Reshaping a nanobody against a Lactobacillus PAS domain-containing protein

The target, possibly a single domain of this Lactobacillus protein: MAEALYQFTDQERALYEKTPLPLLVMQVIDGEYHALLASDEYCKMVGSDRESMLEYLNHHSFGRVYPADVVRLATFSASAVKYPQCHLTYRLSIKGEYHTLFAHSKRIKTEDGTILFLVTYFDLGNDQSQQDQGTK

The starting binder, a nanobody: QVQLQESGGGLVQPGGSLRLSCTASESISSFDLMGWYRQISGKERELVARILTGSDATDYSDSVKGRFTITRDNTKNTVYLQMNSLKRGDTAVYYCNALRANRVPPIFIWGQGTQVTVSS

Co-folded model of the target and the binder:
Amino acid sequence: MAEALYQFTDQERALYEKTPLPLLVMQVIDGEYHALLASDEYCKMVGSDRESMLEYLNHHSFGRVYPADVVRLATFSASAVKYPQCHLTYRLSIKGEYHTLFAHSKRIKTEDGTILFLVTYFDLGNDQSQQDQGTK
Amino acid sequence: QVQLQESGGGLVQPGGSLRLSCTASESISSFDLMGWYRQISGKERELVARILTGSDATDYSDSVKGRFTITRDNTKNTVYLQMNSLKRGDTAVYYCNALRANRVPPIFIWGQGTQVTVSS
């Protein structure tokens, strides 16, 4: 039996896509995460268009994640299901340089009872950007 | 039902070399991360080396950097650990590990291990 992906109303989709923060909306079906929606700011942060980035995320690729962070990021997904909210930092390659991202996941329930995960991101930068600023 | 089979362990003198192989029962591109851990007698299992199957980016423990190299060959569904300049402290059981990261919970698969002994 096919599991049902959450269907956003046009209004919901527009609100999430236009959120002024890097955001992914995710759902768990049959023990797998599905990336349903990426905000415009998420796409801008990672340097990819929405369709390509959602396809990448849904094919289980961790190729842009710093190798030492992969296990922590993978176990973060289990924490996101278990707890109402959780957070971690991890490193992601953005335009050929690793950036430290802060990620916060919040579990919500929609009016029809569907559980979704809202994951917001904050790019803390890289060593080069800190050095280029010339001050603290 | 995925199985990992290690081979290439054995007895070697200090300063010698060995090449470990880990062959998966399915395509290694189906995993996000593969690697090698070791258990020195009386100690907890520790990371040796790991490789991202999507990018070939690698990570090594400090104790093996510059001496060990992890590589993969997708056509043989195999990950290798080339171990050079072996020391007595490298004596351990070496385990292959694979991770499917998009599962809840993530799925870790372990091989049965292969003994590496660096003789006195």

The site combines a largely nonpolar, mostly helical surface, running from target Phe62 through Pro67 and Val70 to Val81, with a strand carrying target Glu32 and Tyr33. The binder's CDR1 and CDR2 loops sit near Phe62, Pro67 and Val70, while CDR3 reaches across the helix to the strand. Numbering is sequential along each chain and follows no antibody scheme, and every swap is in the binder. All structures and binding effects described here are computed, not measured.

Step 1 combines Ser55Thr and Asp59Gly in CDR2 with Phe108Leu in CDR3. The variant's predicted grip is far looser than before, and the start remains the running best. Binder Ser55 hydrogen-bonds to the backbone of target Gly63, while Asp59 rests on target Ala68 and Phe108 on target Val71. Two swaps remove side-chain material, but the variant cannot be placed reliably, so the cause is unknown.

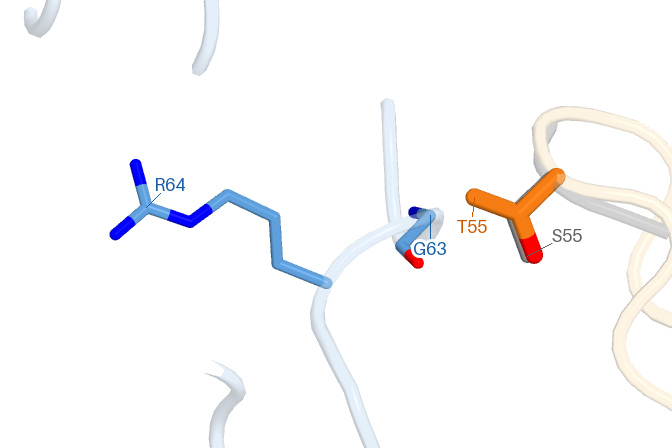
Ser55Thr laid onto the earlier pose near target Gly63 and Arg64, with the old side chain gray, the new one orange and target residues blue. Throughout, dashed lines are the polar contacts of just the one model drawn; only those that persist from model to model count as bonds in the text.

Step 2 tries Asp59Ile alone, which is likely detrimental to binding relative to the running best. The isoleucine extends aspartate's contact with target Ala68 to Tyr66 and Pro67, and binder Arg50 gains a hydrogen bond to the Pro67 backbone. In CDR3, however, Asn102 loses a hydrogen bond to the backbone of target Tyr33. That loss may outweigh the gains, a reminder to inspect the whole interface after a local change.

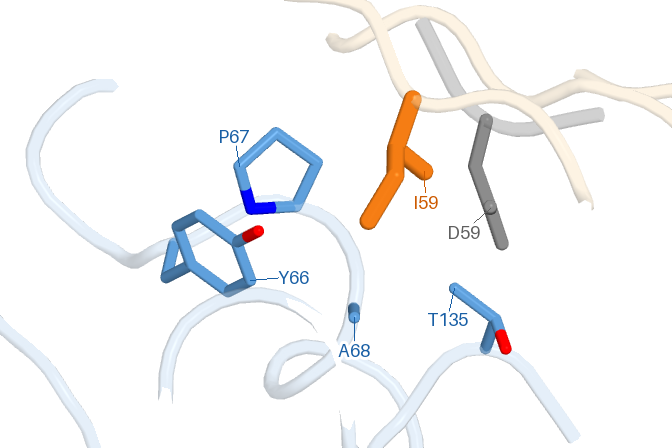
Asp59Ile beside target Tyr66, Pro67 and Ala68.

Step 3 brings Arg50Phe, Leu52Val and Arg103Leu, and this binder is predicted to bind much more loosely. Binder Arg50 only grazes the target, Leu52 lies against target Gly63, Pro67 and Val70, and Arg103 forms a salt bridge with target Glu32. Leucine cannot supply that charge pair, but no trustworthy complex emerges to show which swap matters.

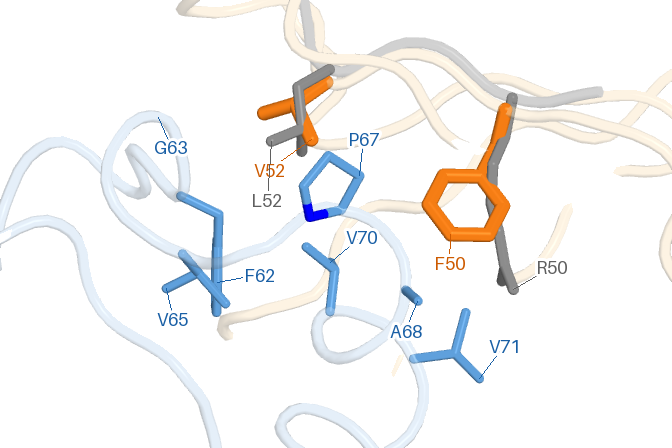
Leu52Val and Arg50Phe with target Phe62, Pro67, Ala68 and Val70.

Step 4 rewrites three consecutive CDR3 residues with Ala101Gly, Asn102Arg and Arg103Pro. Against the target, the variant is predicted to perform better, and it becomes the running best. The salt bridge to target Glu32 passes from binder position 103 to Arg102. This arginine keeps asparagine's hydrogen bonds to the backbone of target Tyr33 and trades contact with target His60 for packing and a backbone hydrogen bond at Asn58.

Binder Gly101 gives up alanine's packing on target Phe62, and Pro103 only brushes the surface, but Val104 gains contact with target Glu32 and Phe108 with target Thr75. Glycine permits unusual backbone angles and proline restricts them, so the pair may shape a turn that presents the arginine well. The three swaps share the credit.

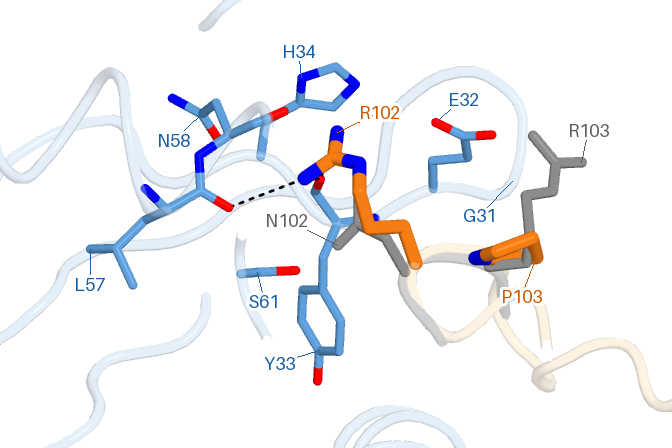
Asn102Arg and Arg103Pro with target Glu32, Tyr33 and Asn58.

Step 5 tries Ser55Gln, Pro103Ala and Phe108Leu, and the predicted grip is much looser than before. Binder Gln55 meets target His60 in place of serine's hydrogen bond to Gly63. Ala103 stays as peripheral as the proline, and Leu108 keeps target Val71 but loses Thr75. The binder also shifts, drawing Leu52 off target Pro67 and Val70 and Ala57 off Pro67, so a poorly seated CDR2 may be the cost.

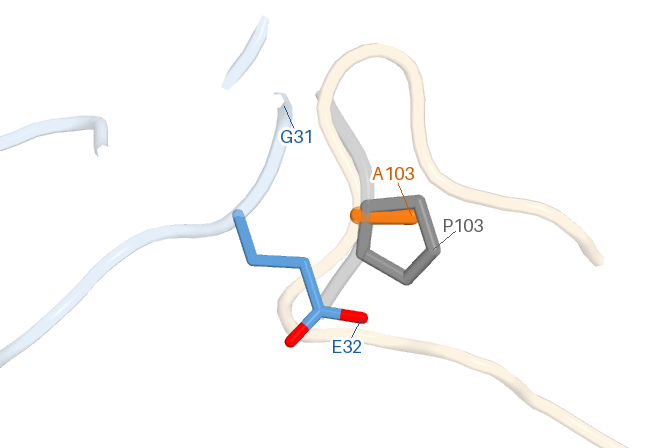
Pro103Ala near target Gly31 and Glu32.

Step 6 combines Asp32Arg, Thr58Phe and Arg102Asp, a set likely to be very detrimental to binding. Binder Asp32 lies against target Phe62, Thr58 hardly reaches target Pro67, and Arg102 pairs with target Glu32. An aspartate at 102 would face a like charge, which is a plausible problem, though the complex is too uncertain to confirm it.

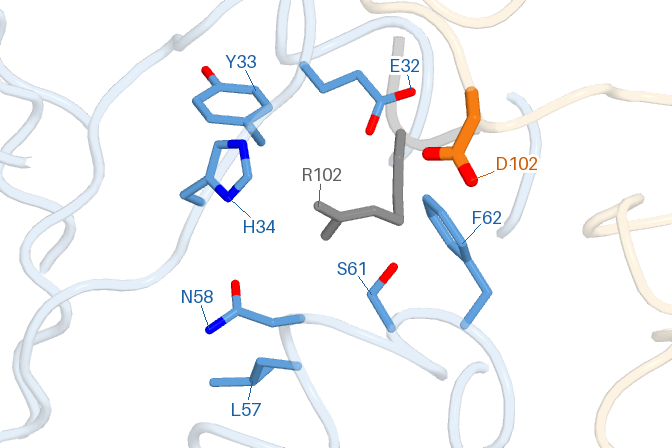
Arg102Asp laid onto the earlier pose near target Glu32, Tyr33 and Asn58.

With Arg50Ile, Val104Ile and Pro106Phe, step 7 gives a binder expected to bind far more loosely. Binder Arg50 is marginal to the interface, but Val104 nestles among target Val28, Glu32, Tyr33, Ser77 and Val81, and Pro106 lies on target Ala74 and Thr75. Larger side chains may crowd these spots, although there is no dependable model of the variant in which to check.

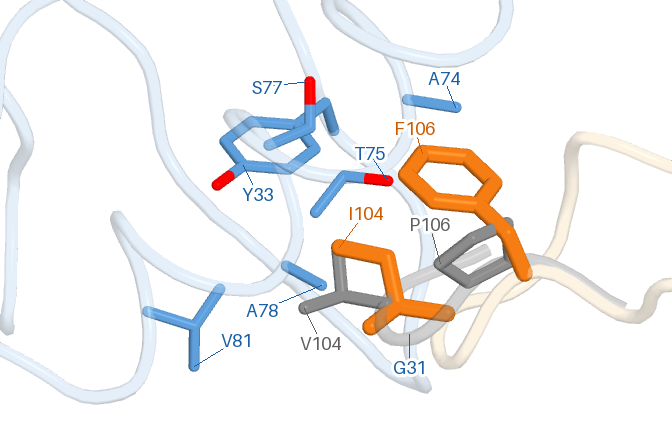
Val104Ile and Pro106Phe with target Tyr33, Ala74, Thr75 and Val81.

Step 8 tests Pro106Thr alone, and in the prediction it performs far worse than the running best. Threonine keeps contact with target Ala74 and adds a hydrogen bond to its backbone, but loses Thr75. Binder Arg102 also loses its backbone pairing with target Tyr33, and Val104 leaves target Val28 and Ser77. The proline ring probably braces the loop, a service the new hydrogen bond does not replace.

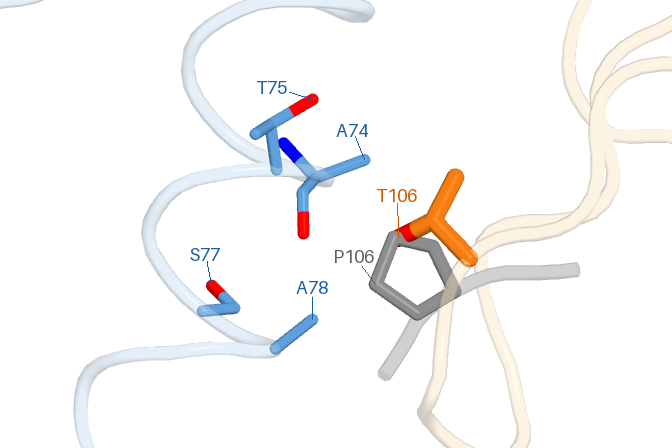
Pro106Thr beside target Ala74 and Thr75.

Step 9 makes the single swap Arg102Tyr, and the modelled grip is far looser than before. The arginine links target Glu32, Tyr33 and Asn58, while the tyrosine variant finds no convincing position on the target. A rigid, neutral ring cannot form the salt bridge, which suggests that arginine's charge, flexible reach or both matter here.

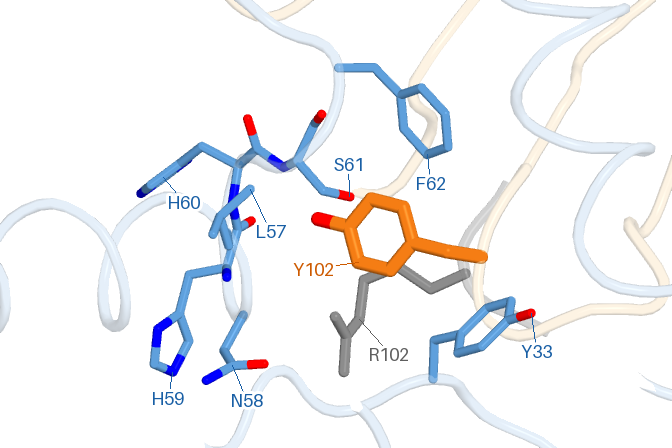
Arg102Tyr laid onto the earlier pose near target Tyr33, Asn58 and His60.

Step 10 joins Arg102Tyr to Asp32Asn and Gly101Lys, and the combination is likely to harm binding severely. Binder Asn32 keeps the contact with target Phe62, and Lys101 merely skims target His59. Tyr102 lies on target Gly31 and Glu32 without arginine's salt bridge or hydrogen bonds, while Val104 slides from target Val28, Glu32 and Ser77 toward Gly31 and Ala78. The added swaps do not appear to make up for the arginine.

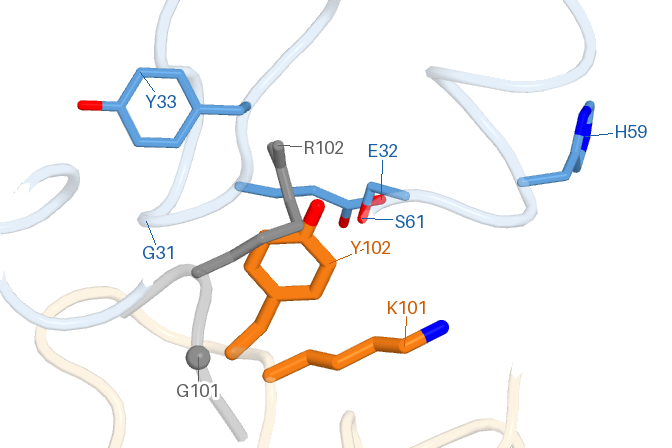
Arg102Tyr and Gly101Lys near target Gly31, Glu32 and His59, with the old binder laid onto the new pose.

Step 11 introduces Arg102His, Val104Gln and Pro106Val, and predicted binding is much weaker. Binder His102 hydrogen-bonds to target Glu32 and the His60 backbone but lacks arginine's links to Tyr33 and Asn58. Gln104 keeps the backbone bond to target Gly31 and adds one to the Ser77 backbone, yet gives up valine's packing on Val28, Tyr33 and Val81. Val106 still covers target Ala74 and Thr75. The new polar contacts seem a poor exchange for those lost.

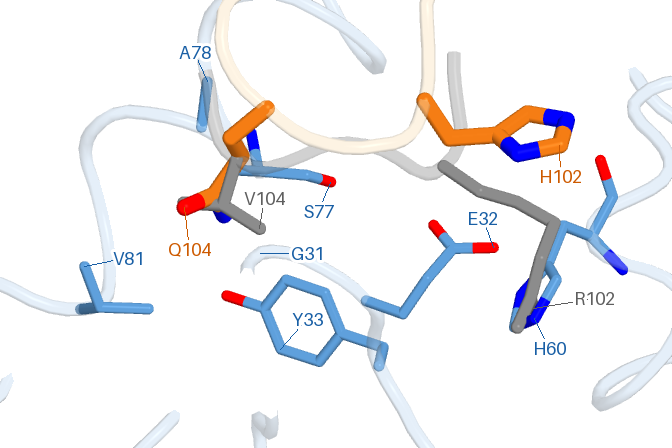
Val104Gln and Arg102His with target Gly31, Glu32, His60 and Ser77.

Step 12 tries Arg50Tyr, Asp59Tyr and Leu99Ile, and the variant's computed performance falls far below the running best. Binder Arg50 and Asp59 sit near target Ala68, and Leu99 rests on target Val71. Two aromatic rings may be too bulky there, and isoleucine branches closer to the backbone than leucine, but the binder's placement is too doubtful to test either idea.

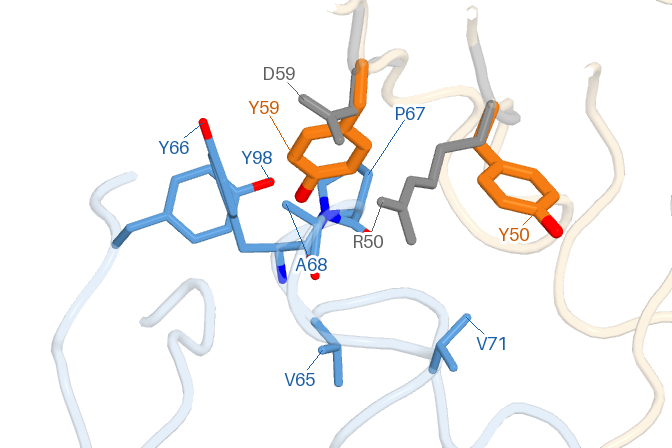
Asp59Tyr and Arg50Tyr laid onto the earlier pose near target Pro67, Ala68 and Val71.

Step 13 combines Leu52Ile, Thr58Leu and Pro106Val, and the expected grip is much looser than before. In the running best, binder Leu52 touches target Phe62, Pro67 and Val70, Thr58 is peripheral, and Pro106 sits on target Ala74 and Thr75. No credible complex results. Losing the proline is a suspect, given step 8, but the CDR2 swaps may contribute.

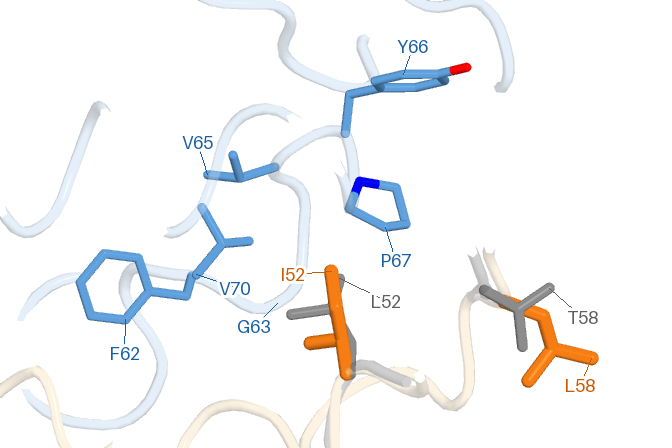
Leu52Ile and Thr58Leu with target Phe62, Pro67 and Val70.

Step 14 tests Pro106Gly alone, which is likely to be strongly detrimental to binding. Glycine makes no lasting contact where proline covered target Ala74 and Thr75. As with threonine, binder Arg102 loses its backbone pairing with target Tyr33 and Val104 leaves target Val28, and here Arg102 also stops packing against target Asn58. Similar disruption from two different replacements supports the inference that proline holds the loop in shape.

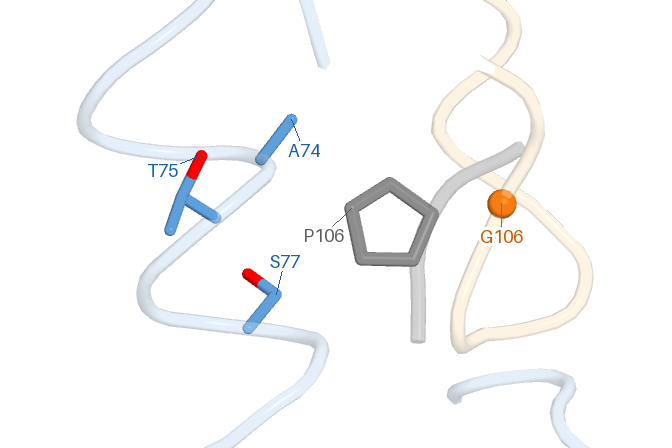
Pro106Gly near target Ala74, Thr75 and Ser77.

Step 15 makes Leu52Val by itself. This binder is predicted to bind more tightly and becomes the running best. Leucine touched target Phe62, Pro67 and Val70, while the shorter valine keeps Pro67 and meets Gly63. It may let CDR2 settle more comfortably, though the contacts alone do not explain the gain. The same swap appeared in step 3, which shows how a group can conceal a helpful member.

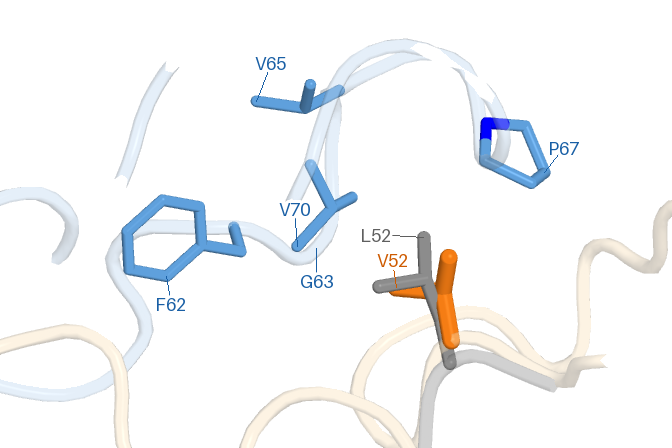
Leu52Val with target Phe62, Gly63, Pro67 and Val70.

Step 16 tries Leu33Phe in CDR1, and it performs far worse than the running best in the prediction. Binder Leu33 rests against target Val70, whereas the phenylalanine variant has no well-defined bound position. Both side chains are hydrophobic, so the ring's size or shape is the likelier obstacle.

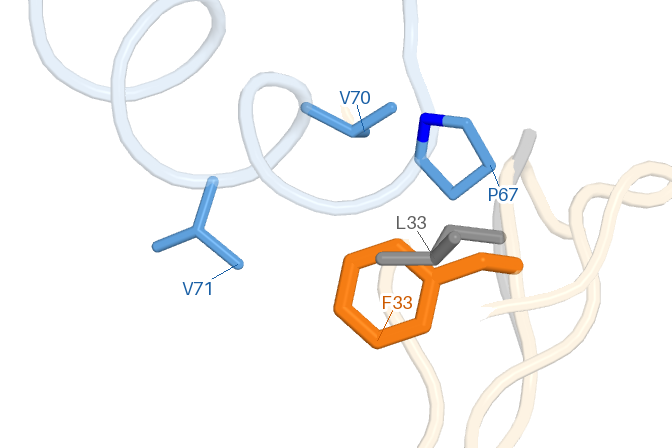
Leu33Phe near target Pro67, Val70 and Val71.

Step 17 brings Ser55Pro, Ala57Phe and Arg102Ser, and the predicted grip is far looser than before. Proline lacks binder Ser55's ability to donate a hydrogen bond to target Gly63, phenylalanine adds bulk where Ala57 meets target Pro67, and serine cannot reproduce Arg102's salt bridge with target Glu32. Any of these could matter, and the modelled complex is too unreliable to separate them.

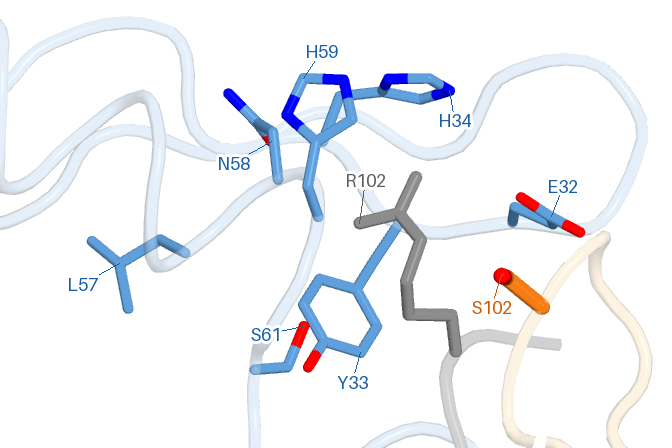
Arg102Ser laid onto the earlier pose near target Glu32, Tyr33 and Asn58.

Step 18 combines Asp32Ser, Arg50Tyr and Val52Ile, which together are likely to weaken binding greatly. Binder Ser32 loses aspartate's contact with target Phe62, and Tyr50 touches target Pro67 where arginine touched Ala68. Ile52 keeps target Gly63 but loses Pro67, as does the unchanged Ala57. The larger side chains may displace CDR2, though none is tested alone.

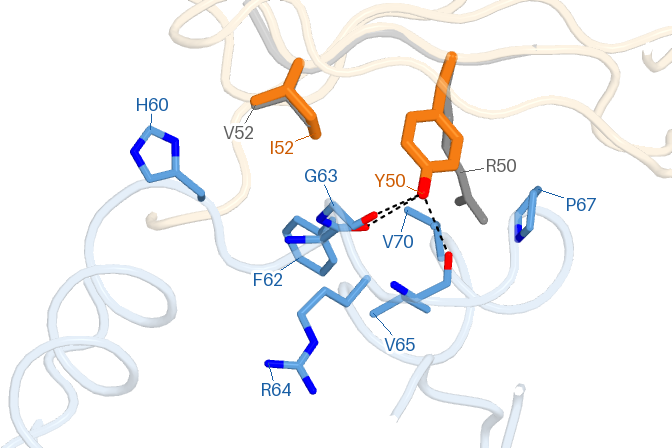
Val52Ile and Arg50Tyr near target Gly63 and Pro67, with the old binder laid onto the new pose.

The best design overall is the one from step 15, carrying Leu52Val, Ala101Gly, Asn102Arg and Arg103Pro. It is predicted to bind better than the start, and its interface is modelled with confidence.

Its sequence is: QVQLQESGGGLVQPGGSLRLSCTASESISSFDLMGWYRQISGKERELVARIVTGSDATDYSDSVKGRFTITRDNTKNTVYLQMNSLKRGDTAVYYCNALRGRPVPPIFIWGQGTQVTVSS

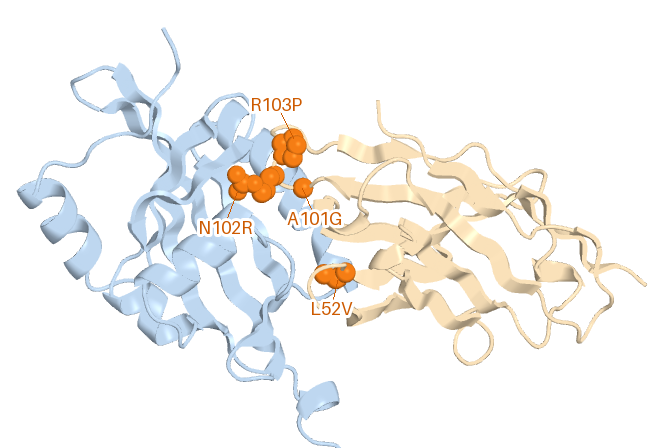
The whole final complex, with the target pale blue, the binder pale orange and the side chains that differ from the start shown as orange spheres.

For this target, the predictions favor a CDR3 that holds both strand and helix. At binder position 102 they favor arginine, introduced together with Gly101 and Pro103, to pair with target Glu32 and hydrogen-bond to the Tyr33 and Asn58 backbones. At 106 they favor proline over target Ala74 and Thr75. Between them, the compact, nonpolar Val104 sits against target Val28 and Tyr33 and bonds through its backbone to Gly31, although its replacements are only tried in groups.

Elsewhere the predictions favor modest side chains, with valine at binder position 52 against target Gly63 and Pro67, and leucine at 33 against target Val70. The best design also keeps binder Asp32 on target Phe62, Ser55 bonded to Gly63, Ala57 on Pro67, Arg50 and Asp59 at Ala68, and Leu99 and Phe108 on Val71, most of them never varied alone. The swaps most clearly disfavored are phenylalanine at 33, tyrosine at 102, threonine or glycine at 106 and, less severely, isoleucine at 59. An added contact is not predicted to be enough when it comes with a loosening of CDR3 from the target's strand.